# Refining a nanobody against a GNAT family N-acetyltransferase

The target, a GNAT family N-acetyltransferase from Bacillaceae: MINLKPIETSIGKDVNALAEIYCGAFIGNDYTSEDLYEAKQTFIKHVTYPGFRGIKYINESEEILGFAYGYTSLPEQFYRNKLDGHLDEIEKNKWLQECFEFVELAVDVKSRQSGIGKQLHDYLLNYVNHDTSILTTSIDNFPAINLYKSREWQIIKRNVVLIPGTEPQIIMGKKLGATIEEIPHTY

The starting nanobody, numbered sequentially along its chain: EVQLVESGGGLVQAGGSLRLSCAASGRISSNYLIGWFRQAPGKERTFVARIRLSDDSTYYADSVKGRFTISRDNAKNTVYLQMNSLKPEDTAIYYCAAASLFLSDAYWDYWGQGTQVTVSS

Folding the sequences together gives this model.
Amino acid sequence: MINLKPIETSIGKDVNALAEIYCGAFIGNDYTSEDLYEAKQTFIKHVTYPGFRGIKYINESEEILGFAYGYTSLPEQFYRNKLDGHLDEIEKNKWLQECFEFVELAVDVKSRQSGIGKQLHDYLLNYVNHDTSILTTSIDNFPAINLYKSREWQIIKRNVVLIPGTEPQIIMGKKLGATIEEIPHTY
Amino acid sequence: EVQLVESGGGLVQAGGSLRLSCAASGRISSNYLIGWFRQAPGKERTFVARIRLSDDSTYYADSVKGRFTISRDNAKNTVYLQMNSLKPEDTAIYYCAAASLFLSDAYWDYWGQGTQVTVSS
């Protein structure tokens, strides 16, 4: 019945399945054992980061169809260091004080266009305690940009080369708490 | 665990051409970039060009677009930088580098020793 569950981080239980979904989604059906190894090492590293939170989507057979995760953005992290270099002090004060870094959202290729990505996104961000979230995506990733805009993400910076030789990025931010569906505002 | 060995540098007159080679070995997946950076005397290392191993897509710095071409030999796992219409400002040490596209903490983790290119006027 309930399709959304926390990622199981102990002893590699979910990591293999997450690596397969990642490689299928971003590399394709021809991914190799080396691709799987690289993906697994990345997930193993990230699950140790402070504030890590991950959600998986499962079907009736308990097969994982997608996942999303992030962690607390901290100054000593590689990615946060790159963001600091491209944001001014006003932007850093607004977006990076209690910030959840929205790191990865992946859905099995056969399950795309079924609303799984939106559910993973909304469920993950509903359960974190941060004031804001931040992400980056390529400037030409229109499907992702459109999804994030539809979920009230704002563009902070355009056309940013965070890492030399990689595709230009858009930095997006979201104020958290506004997505809690049942929250009546007392005036 | 990735090793990169450059070759093909040298002295060339302005307007001339050189081809650099980068032999890549070790633990490399299809989700890697291989590319070239350069460092002129007294300057910081800057991006030149890269090729993605999964689909051979390429990307160039504006300063070299139209003059340089990056390619690879699938059989040998070797990446080439064809440099045409060379100018004195292209004088630099050229480094081959490799980057994992997985969400790594440092994309350009692997570097060659570098090869000198000198363009005389």

All structures and binding outcomes here are computed predictions, not measurements.

## Y59D

The binder's Tyr59, in CDR2, grazes the target's Gly165 and Thr166. What happens to binding with Y59D?

Predicted binding stays put. Asp59 has no lasting contact, while the binder's Leu33 picks up Thr166. The ring probably contributes little, and the starting sequence remains the working design.

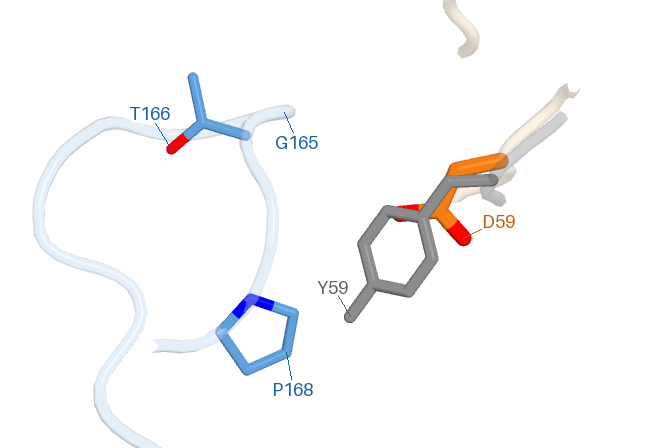
Y59D beside Gly165, Thr166 and Pro168, with the old side chain gray, the new one orange and target residues blue. Only one of the repeated predictions is pictured each time, with dashes for its possible hydrogen bonds; a bond that most other predictions lack is treated as absent in the text.

## S29A+Y32T+R50D+Y107S

In the binder, Ser29 and Tyr32 hydrogen-bond to the target's Asp35 and Glu38, respectively. Arg50 holds Gly165 and Glu167, and Tyr107 rests on Ile163 and Thr166. Would swapping all four hurt the grip?

Yes, it is predicted to weaken, and no reliable complex emerges. Asp50 could repel Glu167, but no single swap can be blamed. The set is dropped.

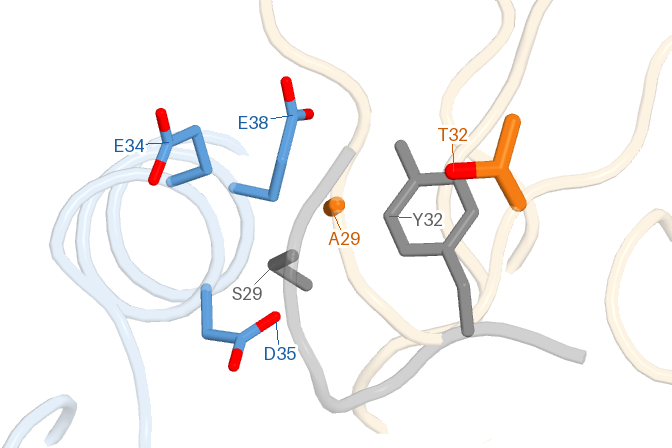
S29A and Y32T with the target's Glu34, Asp35 and Glu38.

## S54H

Ser54, in the binder's CDR2, makes no lasting target contact. Briefly, what does S54H do to binding?

It improves it, by prediction. His54 lies against the target's Ile27 and hydrogen-bonds to its backbone, so the longer side chain seems to bridge a gap. Although the binder's Ser29 loses its bond to Asp35, this becomes the working design.

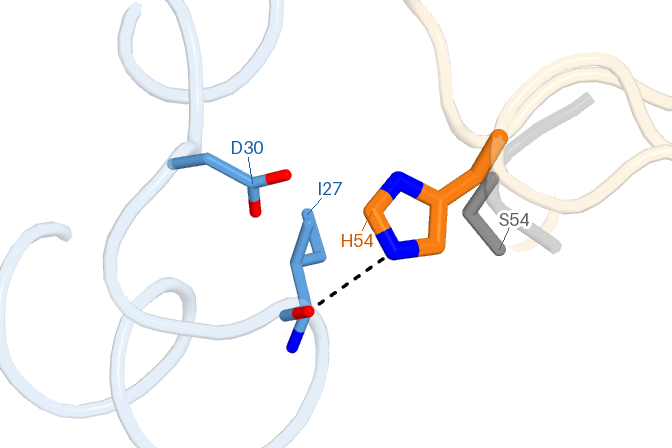
S54H with the target's Ile27 and Asp30.

## A106Y

The binder's Ala106, in CDR3, sits against the target's Ile163. Would A106Y outcompete the working design?

Plausibly not, as the models look evenly matched. Tyr106 leaves Ile163 and only brushes Phe78, apparently finding no pocket to fill. Ala106 stays.

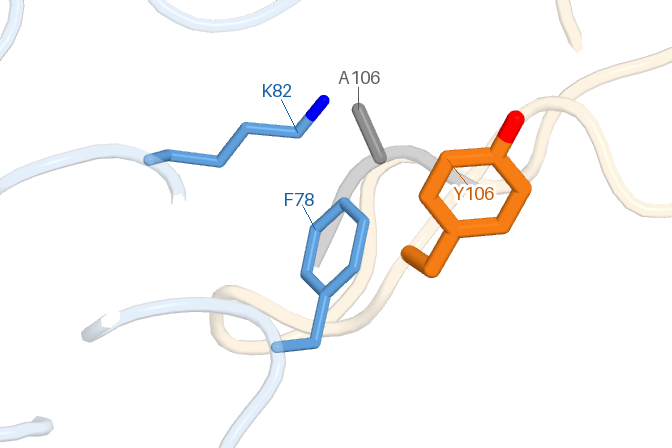
A106Y near the target's Phe78 and Lys82, with the old binder laid onto the new pose.

## Y32K+H54E+A106M+Y107V

The binder's Tyr32 bonds to the target's Glu38, His54 holds Ile27, Ala106 meets Ile163, and Tyr107 now leans on Phe78. How would a binder carrying all four swaps fare?

It is expected to bind worse. Lys32 forms a salt bridge with Glu38, Met106 meets Thr166 and Val107 keeps Phe78, but Glu54 lets go of Ile27. That loss may contribute, though the step does not isolate it. Nothing carries forward.

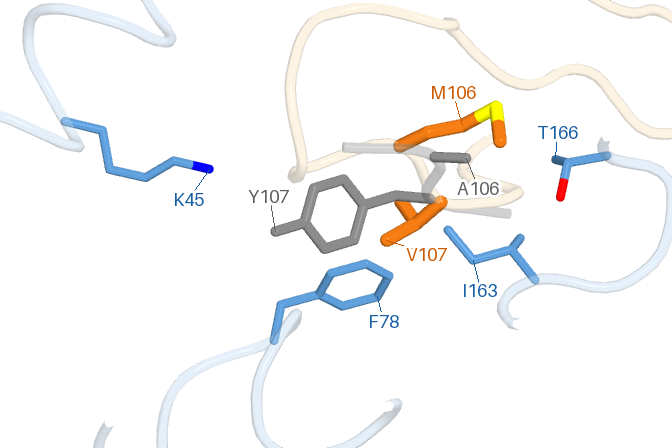
A106M and Y107V with the target's Lys45, Phe78, Ile163 and Thr166.

## A106M

Suppose the binder's Ala106, against the target's Ile163, becomes methionine on its own. What happens to binding?

It holds steady in the model. Met106 reaches both Ile163 and Thr166 without benefit, suggesting that this position tolerates bulk but does not reward it. The swap is set aside.

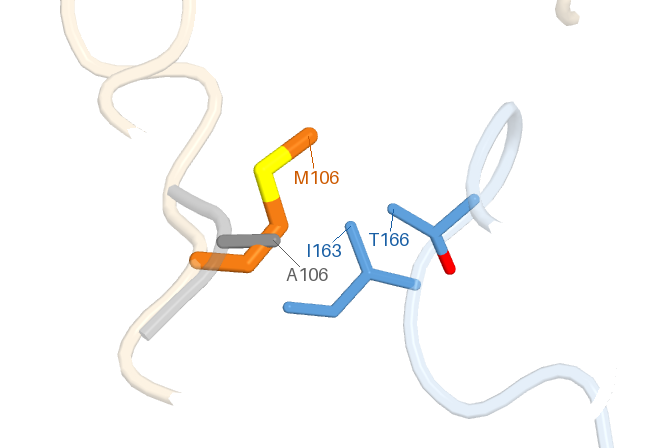
A106M with the target's Ile163 and Thr166.

## L103V

The binder's Leu103, in CDR3, nestles among the target's Tyr22, Thr42, Phe43 and Glu104, with its backbone bonded to Tyr22. Would L103V hurt the grip?

No, predicted binding is about the same. Val103 trades Glu104 for His46 and keeps the rest, so either branched hydrophobic residue seems to fit. Leu103 stays.

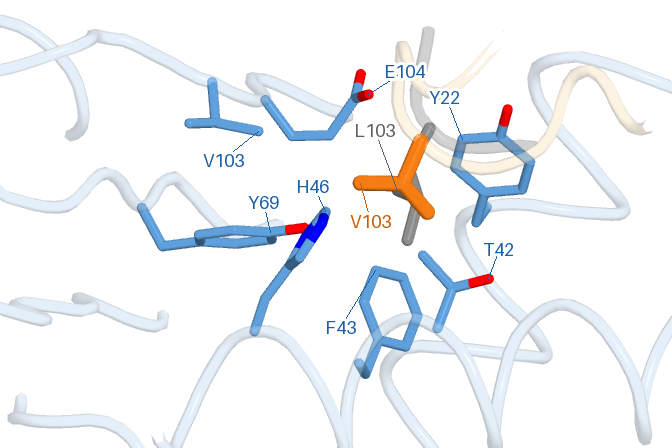
L103V among the target's Tyr22, Thr42, Phe43, His46 and Glu104.

## D105E

Asp105, in the binder's CDR3, forms a salt bridge with the target's Lys45 and a hydrogen bond with His46. What is the effect of D105E?

Essentially none is predicted. Glu105 keeps both links and also lies against His46, suggesting that the exact length of the acid matters little. Asp105 remains.

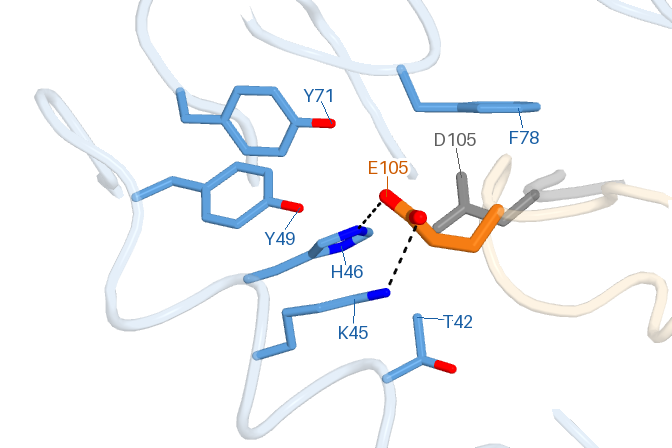
D105E with the target's Thr42, Lys45 and His46.

## S30Y

The binder's Ser30, in CDR1, bonds to the target's Asp35 through both backbone and side chain. Would S30Y outcompete the working design?

No, it is predicted to lose. Tyr30 keeps the backbone bond and touches Thr32, but the side-chain bond disappears. Serine's short reach probably places its hydroxyl just where Asp35 can use it, and Ser30 stays.

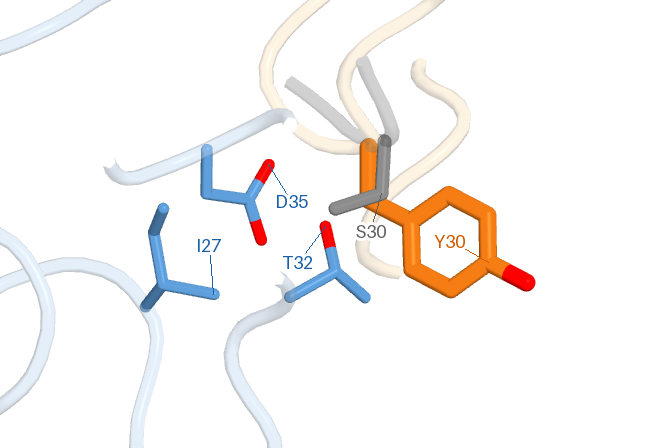
S30Y with the target's Ile27, Thr32 and Asp35.

## S29A

The binder's neighboring Ser29 rests against the target's Glu34 and Asp35, without a hydrogen bond in the working design. How would S29A alone fare?

It is expected to bind better, and it joins the working design. Ala29 touches the same residues, so the contacts do not explain the gain. Removing a poorly satisfied hydroxyl may make this spot cheaper to bury.

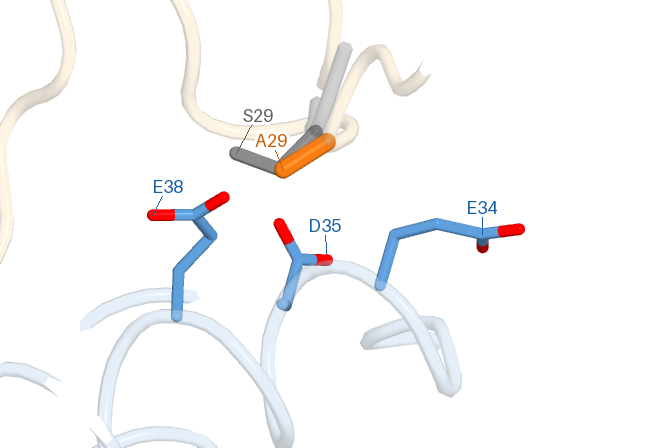
S29A with the target's Glu34, Asp35 and Glu38.

## S104Y

Ser104, in the binder's CDR3, hydrogen-bonds to the backbone of the target's Val103. What happens with S104Y?

Computed binding stays put. Tyr104 finds no lasting partner, which suggests that the serine's bond is dispensable. The working design is unchanged.

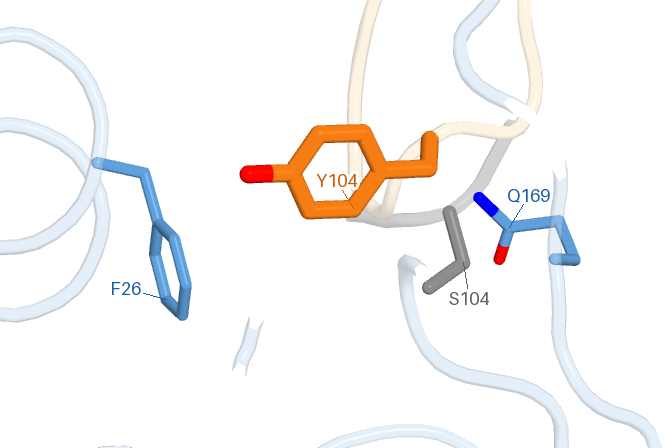
S104Y near the target's Phe26 and Gln169, with the old binder laid onto the new pose.

## R50Q+L101P+F102L+D105N

The binder's Arg50 bonds to the backbone of the target's Gly165, and Leu101 skims Tyr22 and Thr166. Phe102 covers Tyr22, Ile27, Asp35, Glu38 and Ala39, while Asp105 holds Lys45 and His46. Would these swaps hurt the grip?

Yes, severely by prediction, leaving no trustworthy pose. Asparagine cannot form the salt bridge and proline may distort CDR3, but the causes cannot be separated. All are dropped.

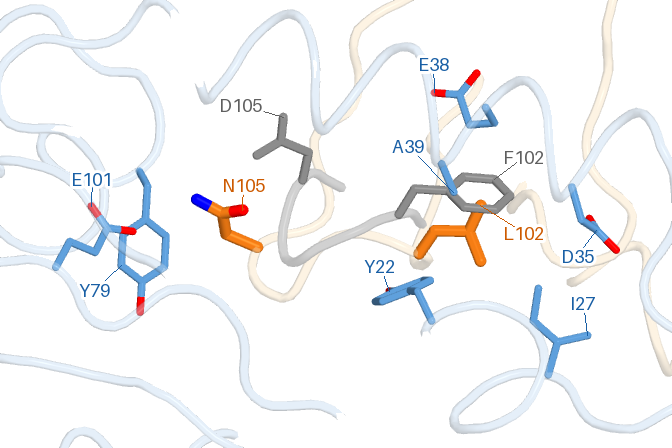
F102L and D105N with target residues including Tyr22, Ile27, Glu38 and Tyr79.

## R27H+A29V+L103R+S104M

The binder's Arg27 leans on the target's Tyr37, Ala29 meets Glu34 and Asp35, Leu103 sits by Tyr22 and Phe43, and Ser104 bonds to the target's Val103. What does this set do to binding?

It sharply impairs predicted binding and is discarded. His27 and Val29 shift toward Glu38, which loses the binder's Tyr32, and Met104 meets Thr42. Arg103 abandons Tyr22 and Phe43 for a salt bridge with the target's Glu101. A new charge pair evidently need not make up for a disturbed fit.

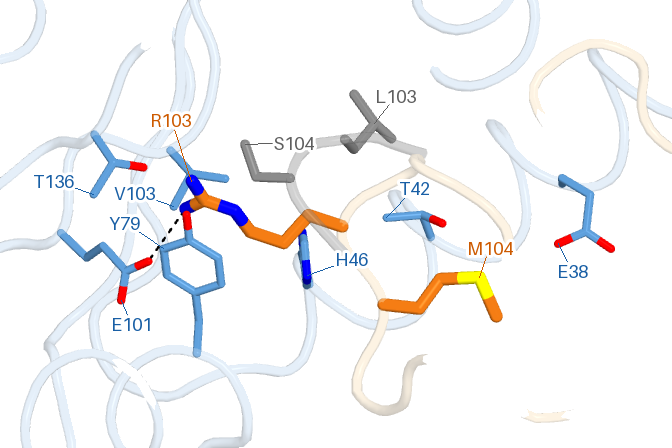
L103R and S104M with target residues including Thr42, His46, Tyr79 and Glu101.

## S100D

Ser100, in the binder's CDR3, lightly touches the target's Glu38. Would S100D outcompete the working design?

No, it is predicted to lose by a wide margin, with no dependable pose. The likely reason is repulsion between neighboring carboxylates. Ser100 stays.

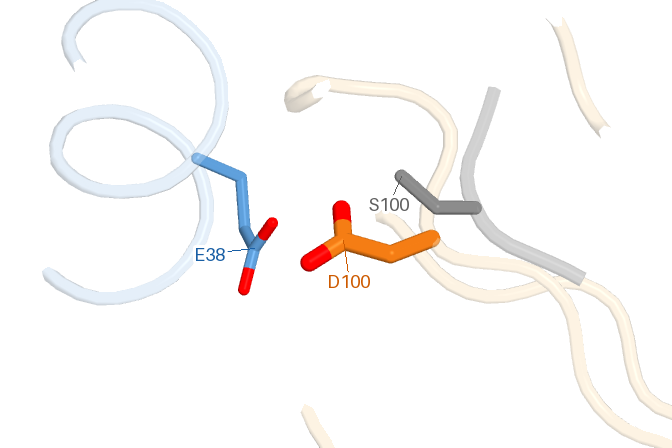
S100D beside the target's Glu38, with the variant laid onto the earlier design's pose.

## Y107D

The binder's Tyr107, in CDR3, leans on the target's Phe78. How would a binder with Y107D fare?

Better, the model suggests, and the swap is kept. Asp107 still meets Phe78, while the binder's Ser104 gains a bond to Tyr71 and Ala106 eases off Ile163. The nearby Lys45 and Lys82 may favor an acid, although Asp107 shows no salt bridge at this step.

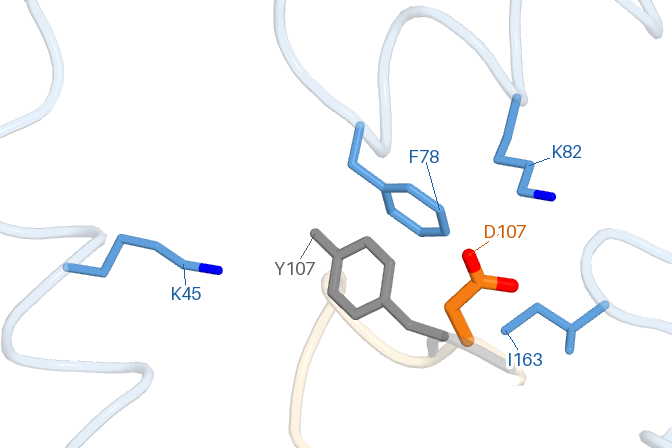
Y107D with the target's Lys45, Phe78, Lys82 and Ile163.

## A29W+R50Y+F102L+D107S

The binder's Ala29 meets the target's Glu34 and Asp35, Arg50 holds Gly165, Phe102 spans Tyr22, Ile27, Asp35, Glu38 and Ala39, and Asp107 touches Phe78. What happens when all four change?

Predicted binding falls steeply, no credible complex forms, and the set is dropped. Tryptophan may crowd position 29. Every variant replacing Arg50 has also lost its pose, though always with other swaps present.

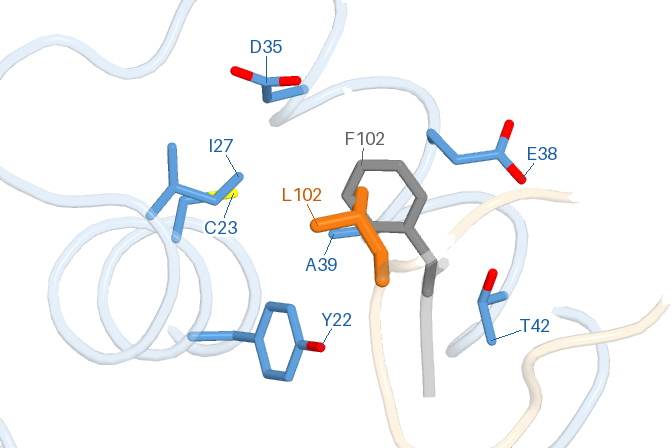
F102L with target residues including Tyr22, Ile27, Asp35, Glu38 and Ala39.

## I28W

Ile28, in the binder's CDR1, just brushes the target's Glu34. Would I28W hurt the grip?

No, modelled binding holds steady. Trp28 remains peripheral, probably too far out to use its bulk, and the binder's Arg27 and Arg52 lose contacts with Tyr37 and Phe26, respectively. Ile28 stays.

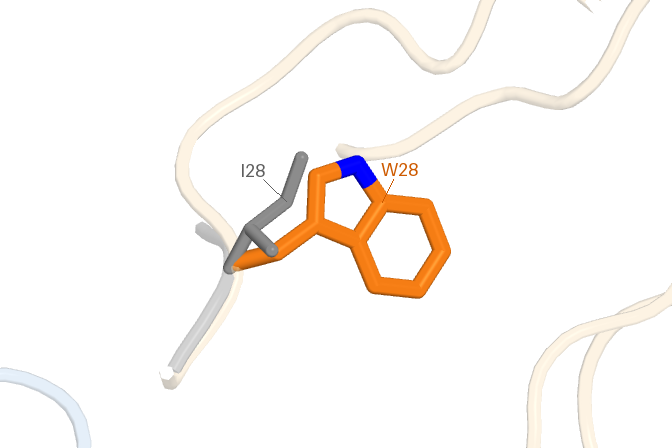
I28W, with no target residue close enough to be drawn.

## Y59K+A99L+F102V+A106S

The binder's Tyr59 now rests on the target's Gly165, Ala99 has no lasting contact, Phe102 covers its patch from Tyr22 to Ala39, and Ala106 skims Phe78 and Ile163. What does this set do to binding?

It improves predicted binding and is adopted. Lys59 and Ser106 keep their predecessors' contacts, Leu99 grazes Ile163 and Thr166, and Val102 retains only Glu38 and Ala39. Elsewhere, Arg50 regains its salt bridge to Glu167, His54 reaches Asp30 and Ser100 bonds to Glu38, while Ser104 leaves Tyr71 and Tyr79. The binder may settle more comfortably, but no single swap can take the credit.

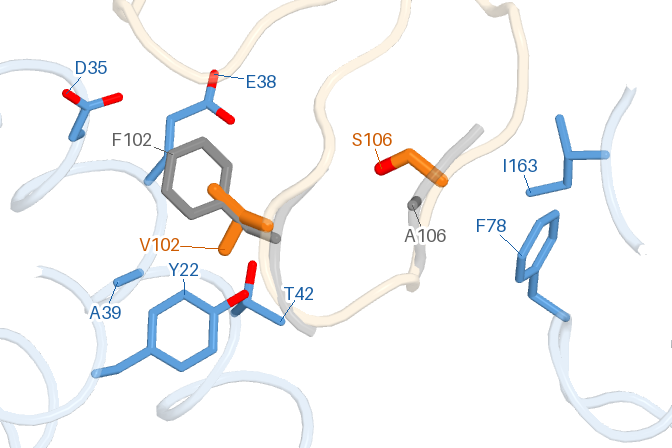
F102V and A106S with target residues including Glu38, Ala39, Phe78 and Ile163.

## What this target wants

The best design carries S29A+S54H+Y59K+A99L+F102V+A106S+Y107D. It is predicted to bind far better than the start, with a confidently modelled interface.

Its sequence: EVQLVESGGGLVQAGGSLRLSCAASGRIASNYLIGWFRQAPGKERTFVARIRLHDDSTKYADSVKGRFTISRDNAKNTVYLQMNSLKPEDTAIYYCAALSLVLSDSDWDYWGQGTQVTVSS

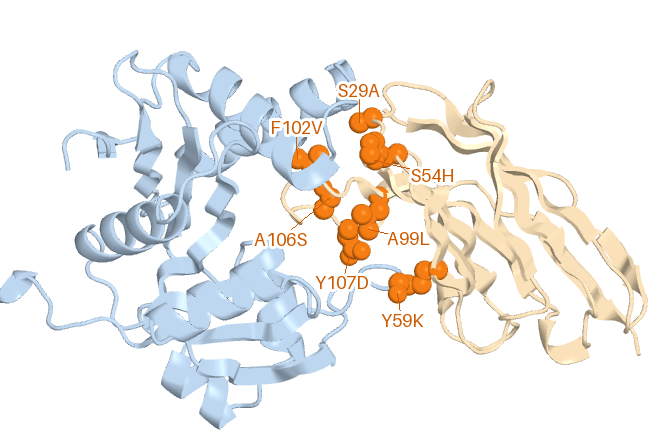
The final complex, with the target pale blue, the binder pale orange and side chains that differ from the start as orange spheres.

Along the target's acidic helix, the predictions favor alanine at binder position 29, serine at 30 for Asp35, and the hydroxyls of Tyr32 and Ser100 for Glu38. His54 adds a hold on the target's Ile27 and Asp30.

In CDR3, they favor leucine or valine at 103 against the target's Tyr22 and Phe43, with a hydrophobic residue at 102 that need not be aromatic. Acids suit 105, facing Lys45, and 107, which pairs with Lys82 in the final model. The binder's Phe37, Phe47, Arg50 and Trp108 clasp the target's loop from Pro164 to Glu167, though none was tested alone.

The predictions argue against an acid at binder position 100 or tyrosine at 30 and, more tentatively, against replacing Arg50 or putting a charge at 103. Extra bulk at 28, 104 or 106 brings no computed gain.